# A nanobody against a Runella Imm35 protein, change by change

The target was an Immunity protein 35 domain-containing protein from Runella, or possibly a single domain of it.

Target sequence: MLIAVCQTYCVGQKKQQKLSKNKMVDYYQARTIALEKMATFSPAIDVVLWEEQTITKPYGWIFMFTTEKYIETRNPNDTRPGTPAIIVEYQTGLATETPSSVPLETFLKEFEKKFQPKY

Starting nanobody: QVQLQESGGGLVQPGGSLRLSCAASGFTLSSYEMSWVRQAPGEGREWVSSISGKSGKTYYADSVKGRFTIARDNVKNTLYLLMDSLKSDDTAVYYCARFKYENGPVIYKYWGQGTQVTVSS

Co-folded model of the target and the binder:
């Protein structure tokens, strides 16, 4: 009689996703989404999540990436130019890669307009 | 208002030592990664050393490892560069800068005016 309780709670997480149109994510789910998005790049980008630089926003997180060597050395020559960041929205799990052609702050000004109140 | 002001440069003989200071105002120094960057006449800027914000971990360019020490005093809100065994190749204007990571390239958002270090025999 007690054996089914654990399976119900484990399945309950999946049932909750099926019964809801809302795809809310927590930090760890968002982090996984960002890692998966980065892994789909072609050609592959040899970068890792730089957790120290993650930006928390009211709408979600901006995950920053760089080379393992730069994290170890902090030598600017060890960076990879053109590495995108990945924005994950907490309400939907939607992931957006940032362009490398403009500064991040410039991109965010435009991107964040959709979260501002209209009045 | 964010401000950085370097001091402590001067003329020194090869093998000599100097201590550079960078007084920070308008922000808490230990909340940010801080760097020393130098520029020799007619050359681009060269990264010298960094200290991470919370952890205080230190990093050095290969050209200065074992000779230079970056440090900070969080009470005085001041960054230091202790330079030993100075060589003529160390002649440059030295800047302290506040780090900002920007999608690959390292970007320094705020700079001081610099302090001149001249090593000559």
């Amino acid at each position: 009689m007690l054996i089914a309780v654990c399976q119900t709670y484990c399945v309950g997480q999946k049932k909750q996703q099926k019964l809801s149109k809302n795809k809310m994510v927590d930090y760890y789910q968002a982090r996984t989404i960002a890692l998966e998005k980065m892994a789909t790049f072609s050609p592959a980008i040899d970068v890792v999540l730089w957790e120290e630089q993650t930006i928390t926003k009211p709408y979600g997180w901006i995950f920053m990436f760089t080379t393992e060597k730069y994290i170890e050395t902090r030598n600017p020559n060890d960076t990879r130019p053109g590495t995108p960041a990945i924005i994950v929205e907490y309400q939907t799990g939607l992931a957006t890669e940032t362009p490398s052609s403009v500064p991040l702050e410039t991109f965010l000004k435009e991107f964040e307009k959709k979260f501002q109140p209209k009045y | 208002q964010v401000q950085l002001q370097e001091s402590g440069g001067g003329l020194v003989q090869p093998g000599g030592s100097l201590r550079l200071s960078c007084a920070a105002s308008g922000f808490t120094l230990s909340s940010y990664e801080m760097s020393w960057v130098r520029q020799a006449p007619g050359e681009g800027r060269e990264w010298v050393s960094s200290i991470s914000g919370k952890s205080g971990k230190t990093y050095y360019a290969d050209s200065v490892k074992g000779r230079f020490t970056i440090a900070r005093d969080n009470v005085k809100n001041t960054l230091y560069l202790l330079m030993d065994s100075l060589k003529s190749d160390d002649t440059a204007v030295y800047y302290c800068a506040r780090f900002k990571y920007e999608n690959g390239p390292v970007i320094y958002k705020y700079w001081g005016q610099g302090t001149q270090v001249t090593v000559s025999s």

The site was built mostly from loops and helices. It included the target's Trp50, Phe65 and Thr66, much of the stretch from Tyr70 to Thr83, and a segment from Thr98 to Leu104. The starting nanobody surrounded target Arg74 with its Glu33, Trp47 and Tyr59, and made its other contacts through CDR3. Both chains are numbered sequentially here, without an antibody scheme.

Every structure, and every verdict on whether binding rose, fell or held, was computed rather than measured. Each mutant was made from the best nanobody so far, the current lead, and compared with it.

## 1. Glu102→Ile

In CDR3, Glu102 lay against target Pro103 and Leu104 and hydrogen-bonded to the leucine's backbone. With isoleucine there, the target was predicted to be held about equally tightly, so the change was not kept.

The nanobody shifted, bringing Ile102 against target Trp50, Thr66, Tyr70 and Thr79, while its Tyr101 lost its hydrogen bonds and its contact with that tryptophan. Gains and losses probably cancelled.

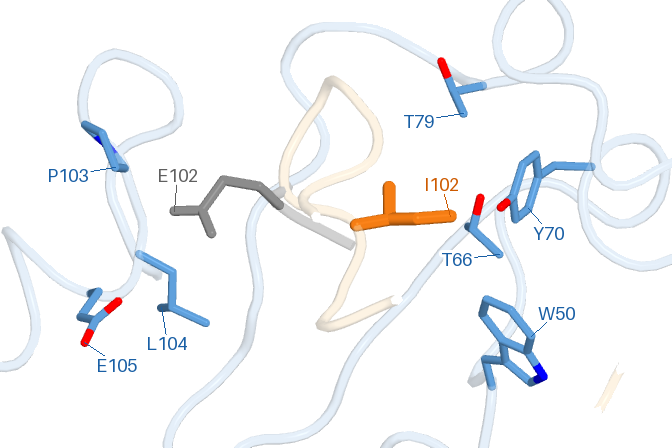
Glu102→Ile, with the old side chain in gray, the new one in orange, and target residues including Trp50, Tyr70 and Leu104 in blue. Here and below, any dashes link polar atoms that lie close in one sampled model; a bond that most other predictions lack is treated as absent in the text.

## 2. Phe99→Arg and Lys109→Asp

These residues sat at opposite ends of CDR3, Phe99 resting on target Trp50 and Lys109 forming a salt bridge with target Glu105. The pair was computed to reduce affinity greatly and was dropped.

No reliable binding geometry emerged. Losing aromatic packing while reversing a paired charge could have been costly, but neither change could be blamed separately.

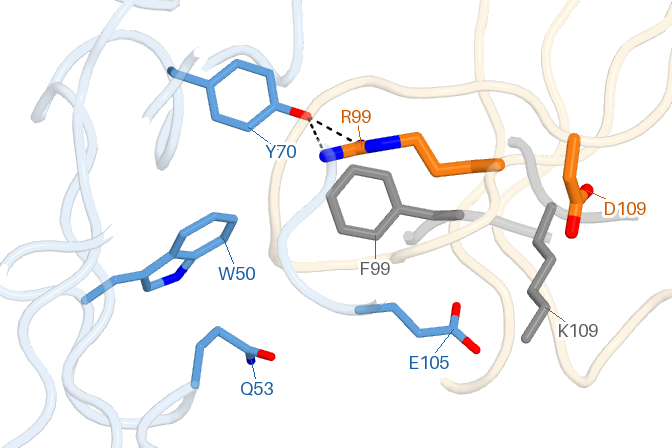
Phe99→Arg and Lys109→Asp, with target Trp50, Tyr70 and Glu105.

## 3. Tyr101→Gly and Tyr108→Ile

In CDR3, Tyr101 nestled among target Trp50, Met64, Thr66 and Tyr70, hydrogen-bonding to Thr66 and the Phe65 backbone. The binder's Tyr108 only grazed target Pro76. This mutant was modelled as engaging far less strongly than the current lead and was discarded.

It could not be placed with confidence. Removing the well-embedded Tyr101 ring seemed the likelier cause, although the changes were not separated.

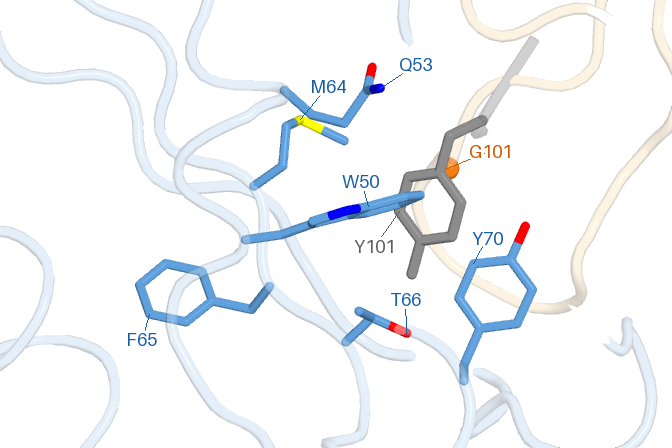
Tyr101→Gly, with target Trp50, Phe65, Thr66 and Tyr70.

## 4. Pro105→Met

Pro105, in CDR3, just brushed target Thr79 and Pro81. With methionine adopted, the target was expected to be held more tightly, and this mutant became the current lead.

Met105 settled onto target Pro81. Nearby, the binder's Asn103 gained packing on target Ser100 and hydrogen bonds to the backbones of target Gly82 and Val102. Methionine probably supplied nonpolar reach while freeing the loop from proline's constraint.

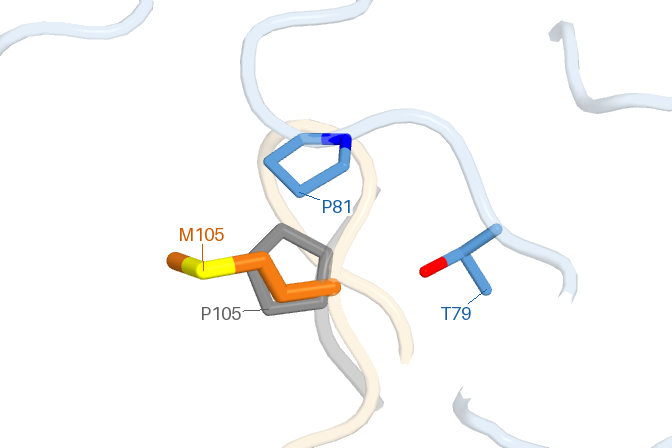
Pro105→Met, beside target Thr79 and Pro81.

## 5. Glu102→Leu

In the new lead, Glu102 rested on target Pro103 and Leu104. Leucine was predicted to lower affinity and was not kept.

It touched the same residues, while the binder's Tyr101 lost contact with target Met64. A greasier side chain apparently gained nothing and may have disturbed its neighbour.

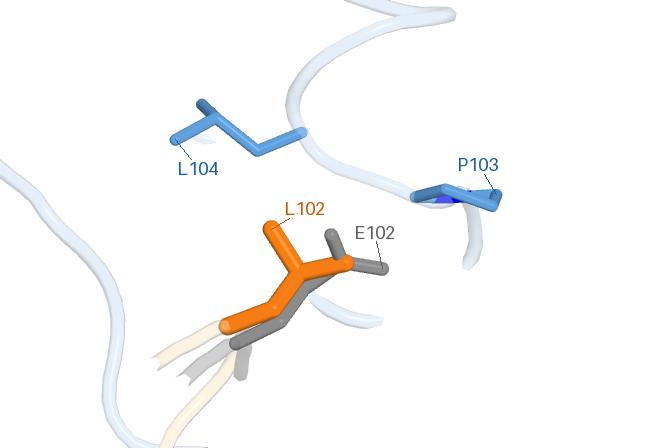
Glu102→Leu, beside target Pro103 and Leu104.

## 6. Gly104→Leu

Gly104, in CDR3, hydrogen-bonded through its backbone to target Thr79. In the model, the leucine mutant engaged far less strongly than the current lead, so glycine stayed.

No dependable complex was found. The loop probably ran too close to the target here to admit a branched side chain.

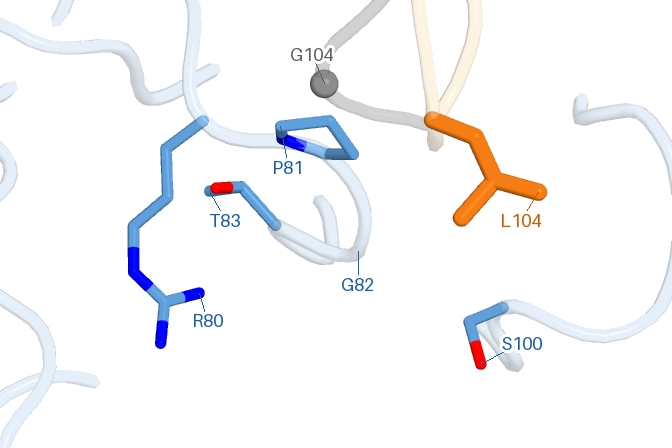
Gly104→Leu, with target Arg80, Pro81, Gly82 and Thr83.

## 7. Glu102→Thr

This change put a small polar residue where Glu102 leaned on target Pro103 and Leu104. The target was predicted to be held about as tightly as before, and the current lead stood.

Thr102 gave up the packing but hydrogen-bonded to the backbone of target Leu104, plausibly an even trade.

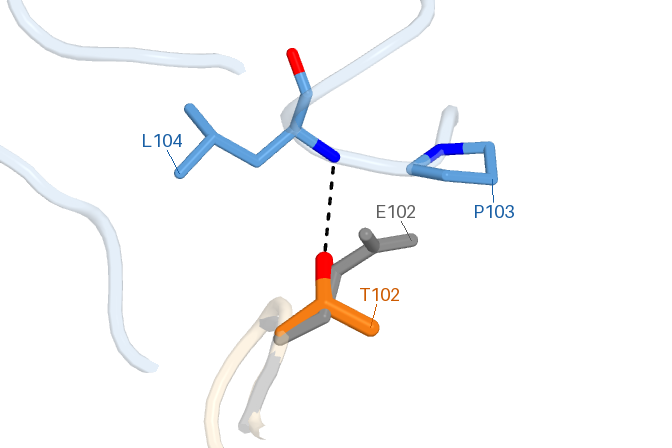
Glu102→Thr, beside target Pro103 and Leu104.

## 8. Glu102→Phe

Here an aromatic ring replaced the glutamate lying against target Pro103 and Leu104. The computed effect was reduced affinity, and the mutant was set aside.

Phe102 kept those contacts and added target Val102, but the binder's Tyr101 lost target Met64 and its Asn103 rearranged its hydrogen bonds. As with leucine, nonpolar bulk on this patch seemed to unsettle adjacent residues.

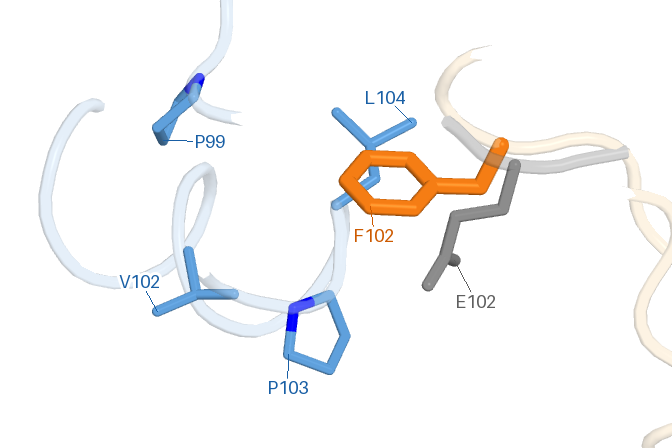
Glu102→Phe, with target Val102, Pro103 and Leu104.

## 9. Tyr101→Ile

Tyr101 contacted target Trp50, Met64 and Thr66, with hydrogen bonds to Thr66 and the Phe65 backbone. The isoleucine mutant was predicted to engage less strongly than the current lead and was dropped.

Ile101 touched target Trp50, Tyr70 and Thr79, and the binder's Val106 came away from that tyrosine. Aliphatic packing apparently could not replace a ring that both packed and hydrogen-bonded.

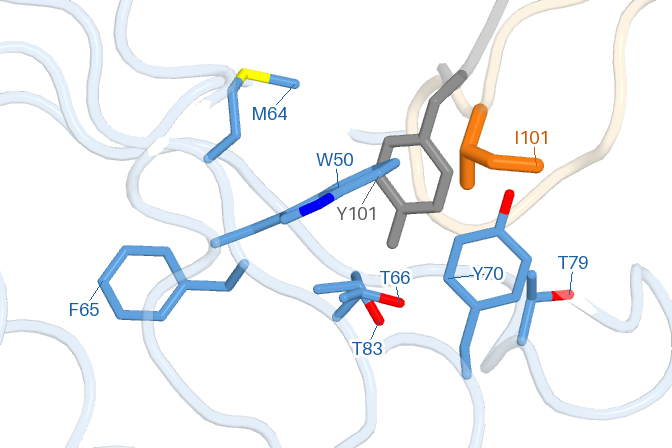
Tyr101→Ile, with target Trp50, Phe65, Thr66 and Tyr70.

## 10. Phe99→Arg

In the current lead, Phe99 made only glancing contact with target Tyr70. With arginine in its place, the predicted hold on the target tightened, and the change was carried forward alongside Met105.

Arg99 hydrogen-bonded to target Tyr70 and the backbone of target Arg74. A long donor probably suited polar groups that phenylalanine could not use. The loss in mutant 2 therefore seemed to depend on the accompanying change or the earlier loop.

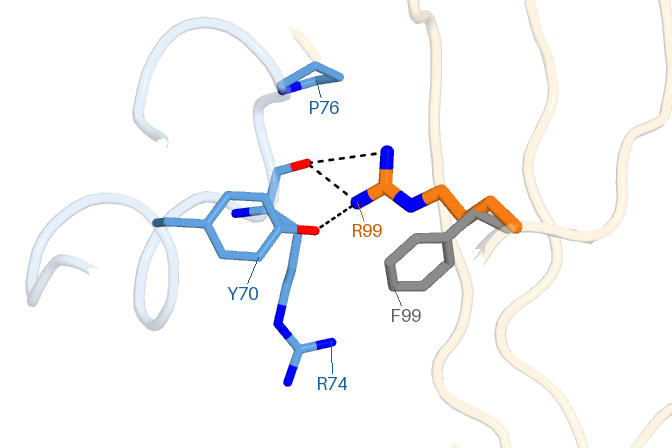
Phe99→Arg, with target Tyr70, Arg74 and Pro76.

## 11. Asn103→His and Val106→Trp

Asn103 touched target Ser100 and bonded to the backbones of target Gly82 and Val102. Val106, also in CDR3, sat against target Tyr70 and Pro76. Together the changes were computed to cut affinity sharply, and neither was kept.

The model gave no trustworthy placement. Either larger ring might have overfilled a close-fitting position.

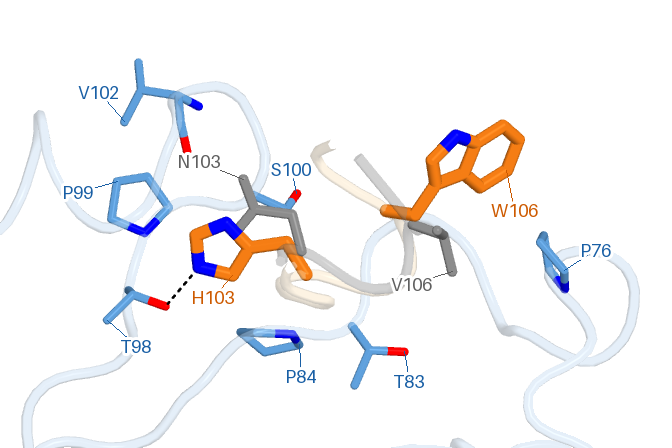
Asn103→His and Val106→Trp, with target Pro76, Thr83, Ser100 and Val102.

## 12. Tyr101→Ile

With Arg99 now in the binder, Tyr101 retained its earlier contacts and also touched target Tyr70 and Thr79. The isoleucine mutant was modelled as engaging less strongly than the current lead, so tyrosine stayed.

Ile101 reached only target Trp50 and Tyr70 and made no hydrogen bonds, again suggesting that this pocket suited a large, partly polar side chain.

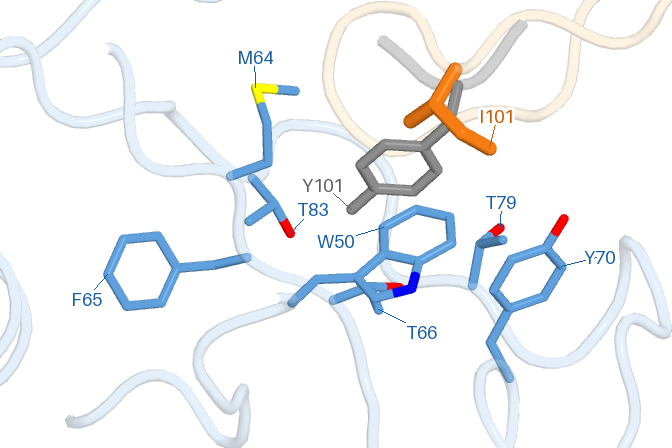
Tyr101→Ile, with target Trp50, Thr66, Tyr70 and Thr79.

## 13. Gly53→Ala and Glu102→Ser

Gly53, in CDR2, had no consistent partner. Glu102 lay on target Pro103 and Leu104 and bonded to the latter's backbone. With both changes, the target was expected to be held about equally tightly, and neither was adopted.

Ala53 found no partner either. Ser102 kept the hydrogen bond without the packing, and the binder's Lys100 gained a salt bridge to target Glu105. As with threonine, a small polar residue seemed sufficient.

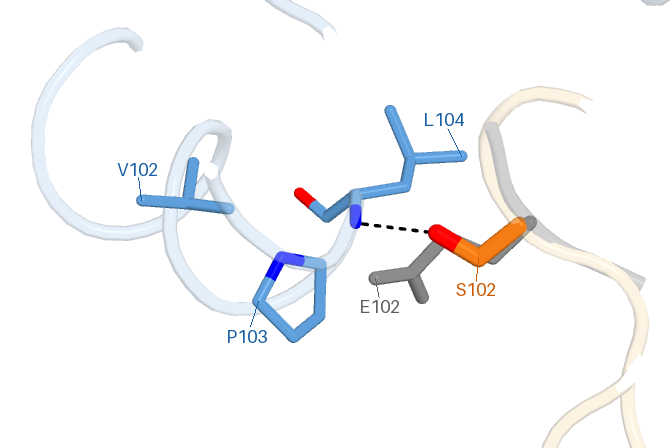
Glu102→Ser, with target Val102, Pro103 and Leu104.

## 14. Lys100→Tyr and Lys109→Asp

In the current lead's CDR3, Lys100 had no lasting target contact, while Lys109 formed a salt bridge with target Glu105. The pair was predicted to enhance affinity, and this mutant became the current lead.

Neither new residue touched the target steadily, and the salt bridge was gone. The contacts did not explain the gain, and neither change could be credited alone.

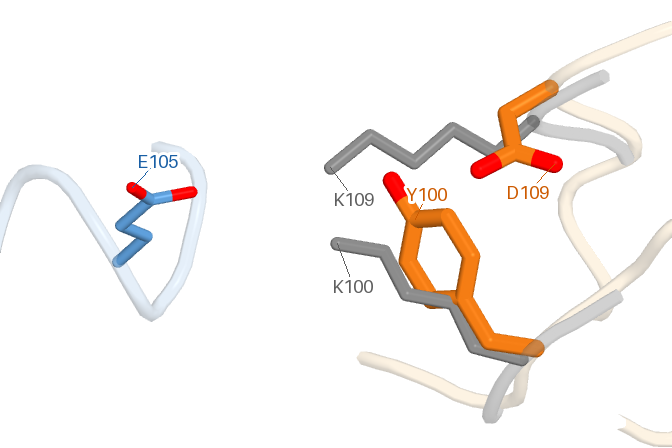
Lys100→Tyr and Lys109→Asp, with target Glu105.

## 15. Gly104→Asp

Gly104 still made its backbone hydrogen bond to target Thr79. The aspartate mutant was computed to engage far less strongly than the current lead and was rejected.

Asp104 kept that bond and added packing and hydrogen bonds around target Thr66 and Arg80. However, the binder's Tyr101 lost target Thr66, and its Arg99 lost the bond to target Arg74. Crowding a charge into this space probably cost more than the new contacts returned.

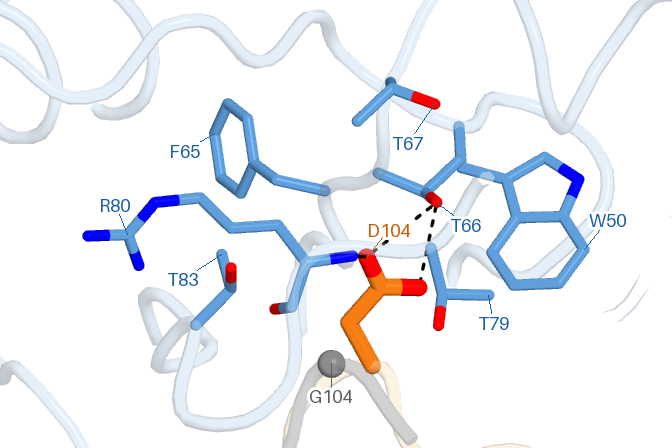
Gly104→Asp, with target Thr66, Thr79 and Arg80.

## 16. Gly104→Glu

A longer acid replaced the same glycine beside target Thr79. With glutamate there, the target was predicted to be held far more weakly, and the current lead stood.

No convincing arrangement emerged. Taken with leucine and aspartate, this suggested a need for glycine's small size or backbone freedom.

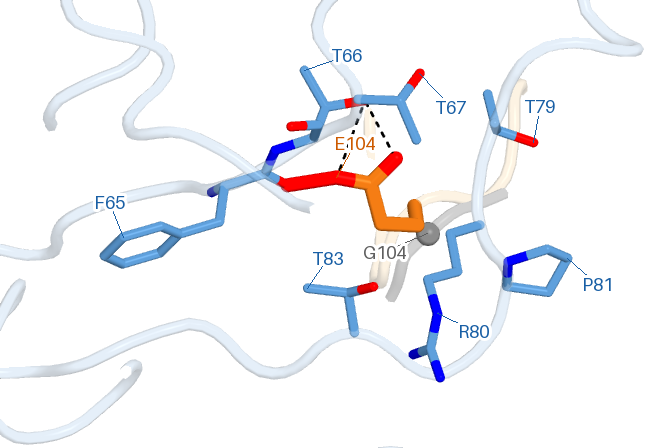
Gly104→Glu, with target Thr66, Thr79, Arg80 and Pro81.

## 17. Tyr59→Trp

Tyr59, in CDR2, lay across target Glu72, Thr73 and Arg74. Tryptophan was computed to be roughly neutral for affinity and was not carried forward.

Trp59 covered target Thr73 and Arg74 and hydrogen-bonded to the Glu72 backbone. One polar aromatic apparently served as well as another.

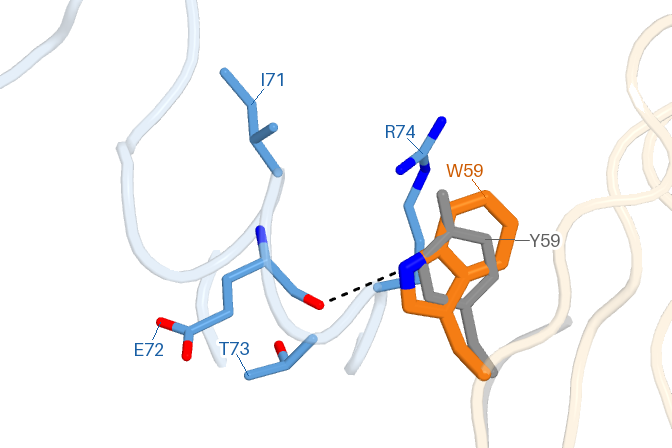
Tyr59→Trp, against target Glu72, Thr73 and Arg74.

## 18. Met105→Pro

Met105 rested on target Pro81, and this change restored the starting residue. The mutant was predicted to engage far less strongly than the current lead, so methionine remained.

The nanobody could no longer be positioned reliably. Since the starting design had accommodated proline, the later changes may have depended on the loop shape that methionine allowed.

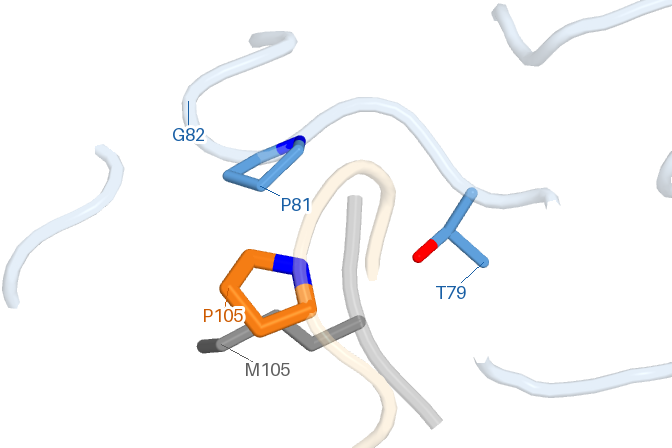
Met105→Pro, with target Thr79, Pro81 and Gly82.

## 19. Tyr59→Leu

Leucine replaced the ring spanning target Glu72, Thr73 and Arg74. With this change the target was expected to be held far more weakly, and it was not kept.

Leu59 still touched target Thr73 and Arg74 but missed Glu72. That modest loss hardly accounted for so large a drop, though the tolerance for tryptophan suggested that a broad aromatic face mattered.

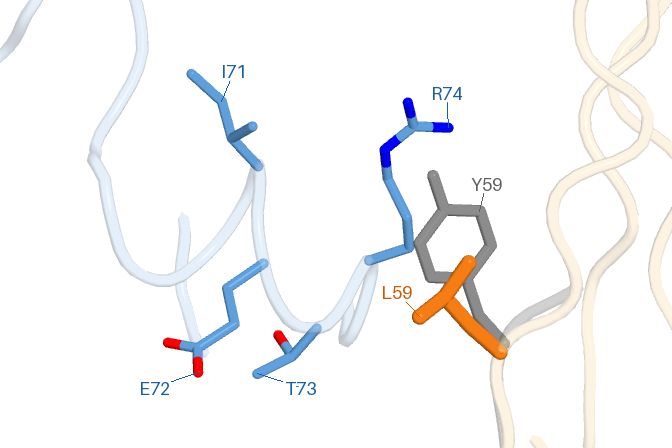
Tyr59→Leu, against target Glu72, Thr73 and Arg74.

## The final design

The best design overall was mutant 14, carrying Phe99→Arg, Lys100→Tyr, Pro105→Met and Lys109→Asp. It was predicted to bind far better than the starting nanobody, with a confidently modelled interface.

Final sequence: QVQLQESGGGLVQPGGSLRLSCAASGFTLSSYEMSWVRQAPGEGREWVSSISGKSGKTYYADSVKGRFTIARDNVKNTLYLLMDSLKSDDTAVYYCARRYYENGMVIYDYWGQGTQVTVSS

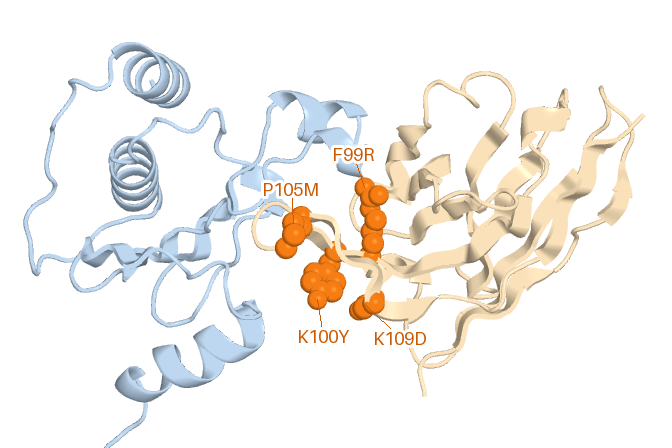
The final complex, with the target in pale blue, the binder in pale orange and the side chains that differ from the start as orange spheres.

## What this target wants from a binder

The predictions favored an interface carried mainly by CDR3. They preferred a long hydrogen-bond donor, arginine, at binder position 99 to reach target Tyr70 and Arg74, and tyrosine at 101 for the pocket around target Trp50 and Thr66. Binder position 104 did best as glycine beside target Thr79, and 105 as a flexible, nonpolar methionine on target Pro81. The binder's Asn103 and Val106 looked worth preserving and its Tyr100 and Asp109 worth including, though each pair was judged only together.

Outside CDR3, the predictions favored an aromatic residue at position 59. The binder's Glu33 formed a salt bridge with target Arg74 and its framework Trp47 packed there, but neither was varied.

Binder position 102 accepted glutamate or a small polar residue, and isoleucine with a shifted pose. The predictions argued against leucine or phenylalanine there, aliphatic replacements for the tyrosines at 59 and 101, enlarging 103 and 106 together, proline at 105, and every side chain tried at 104.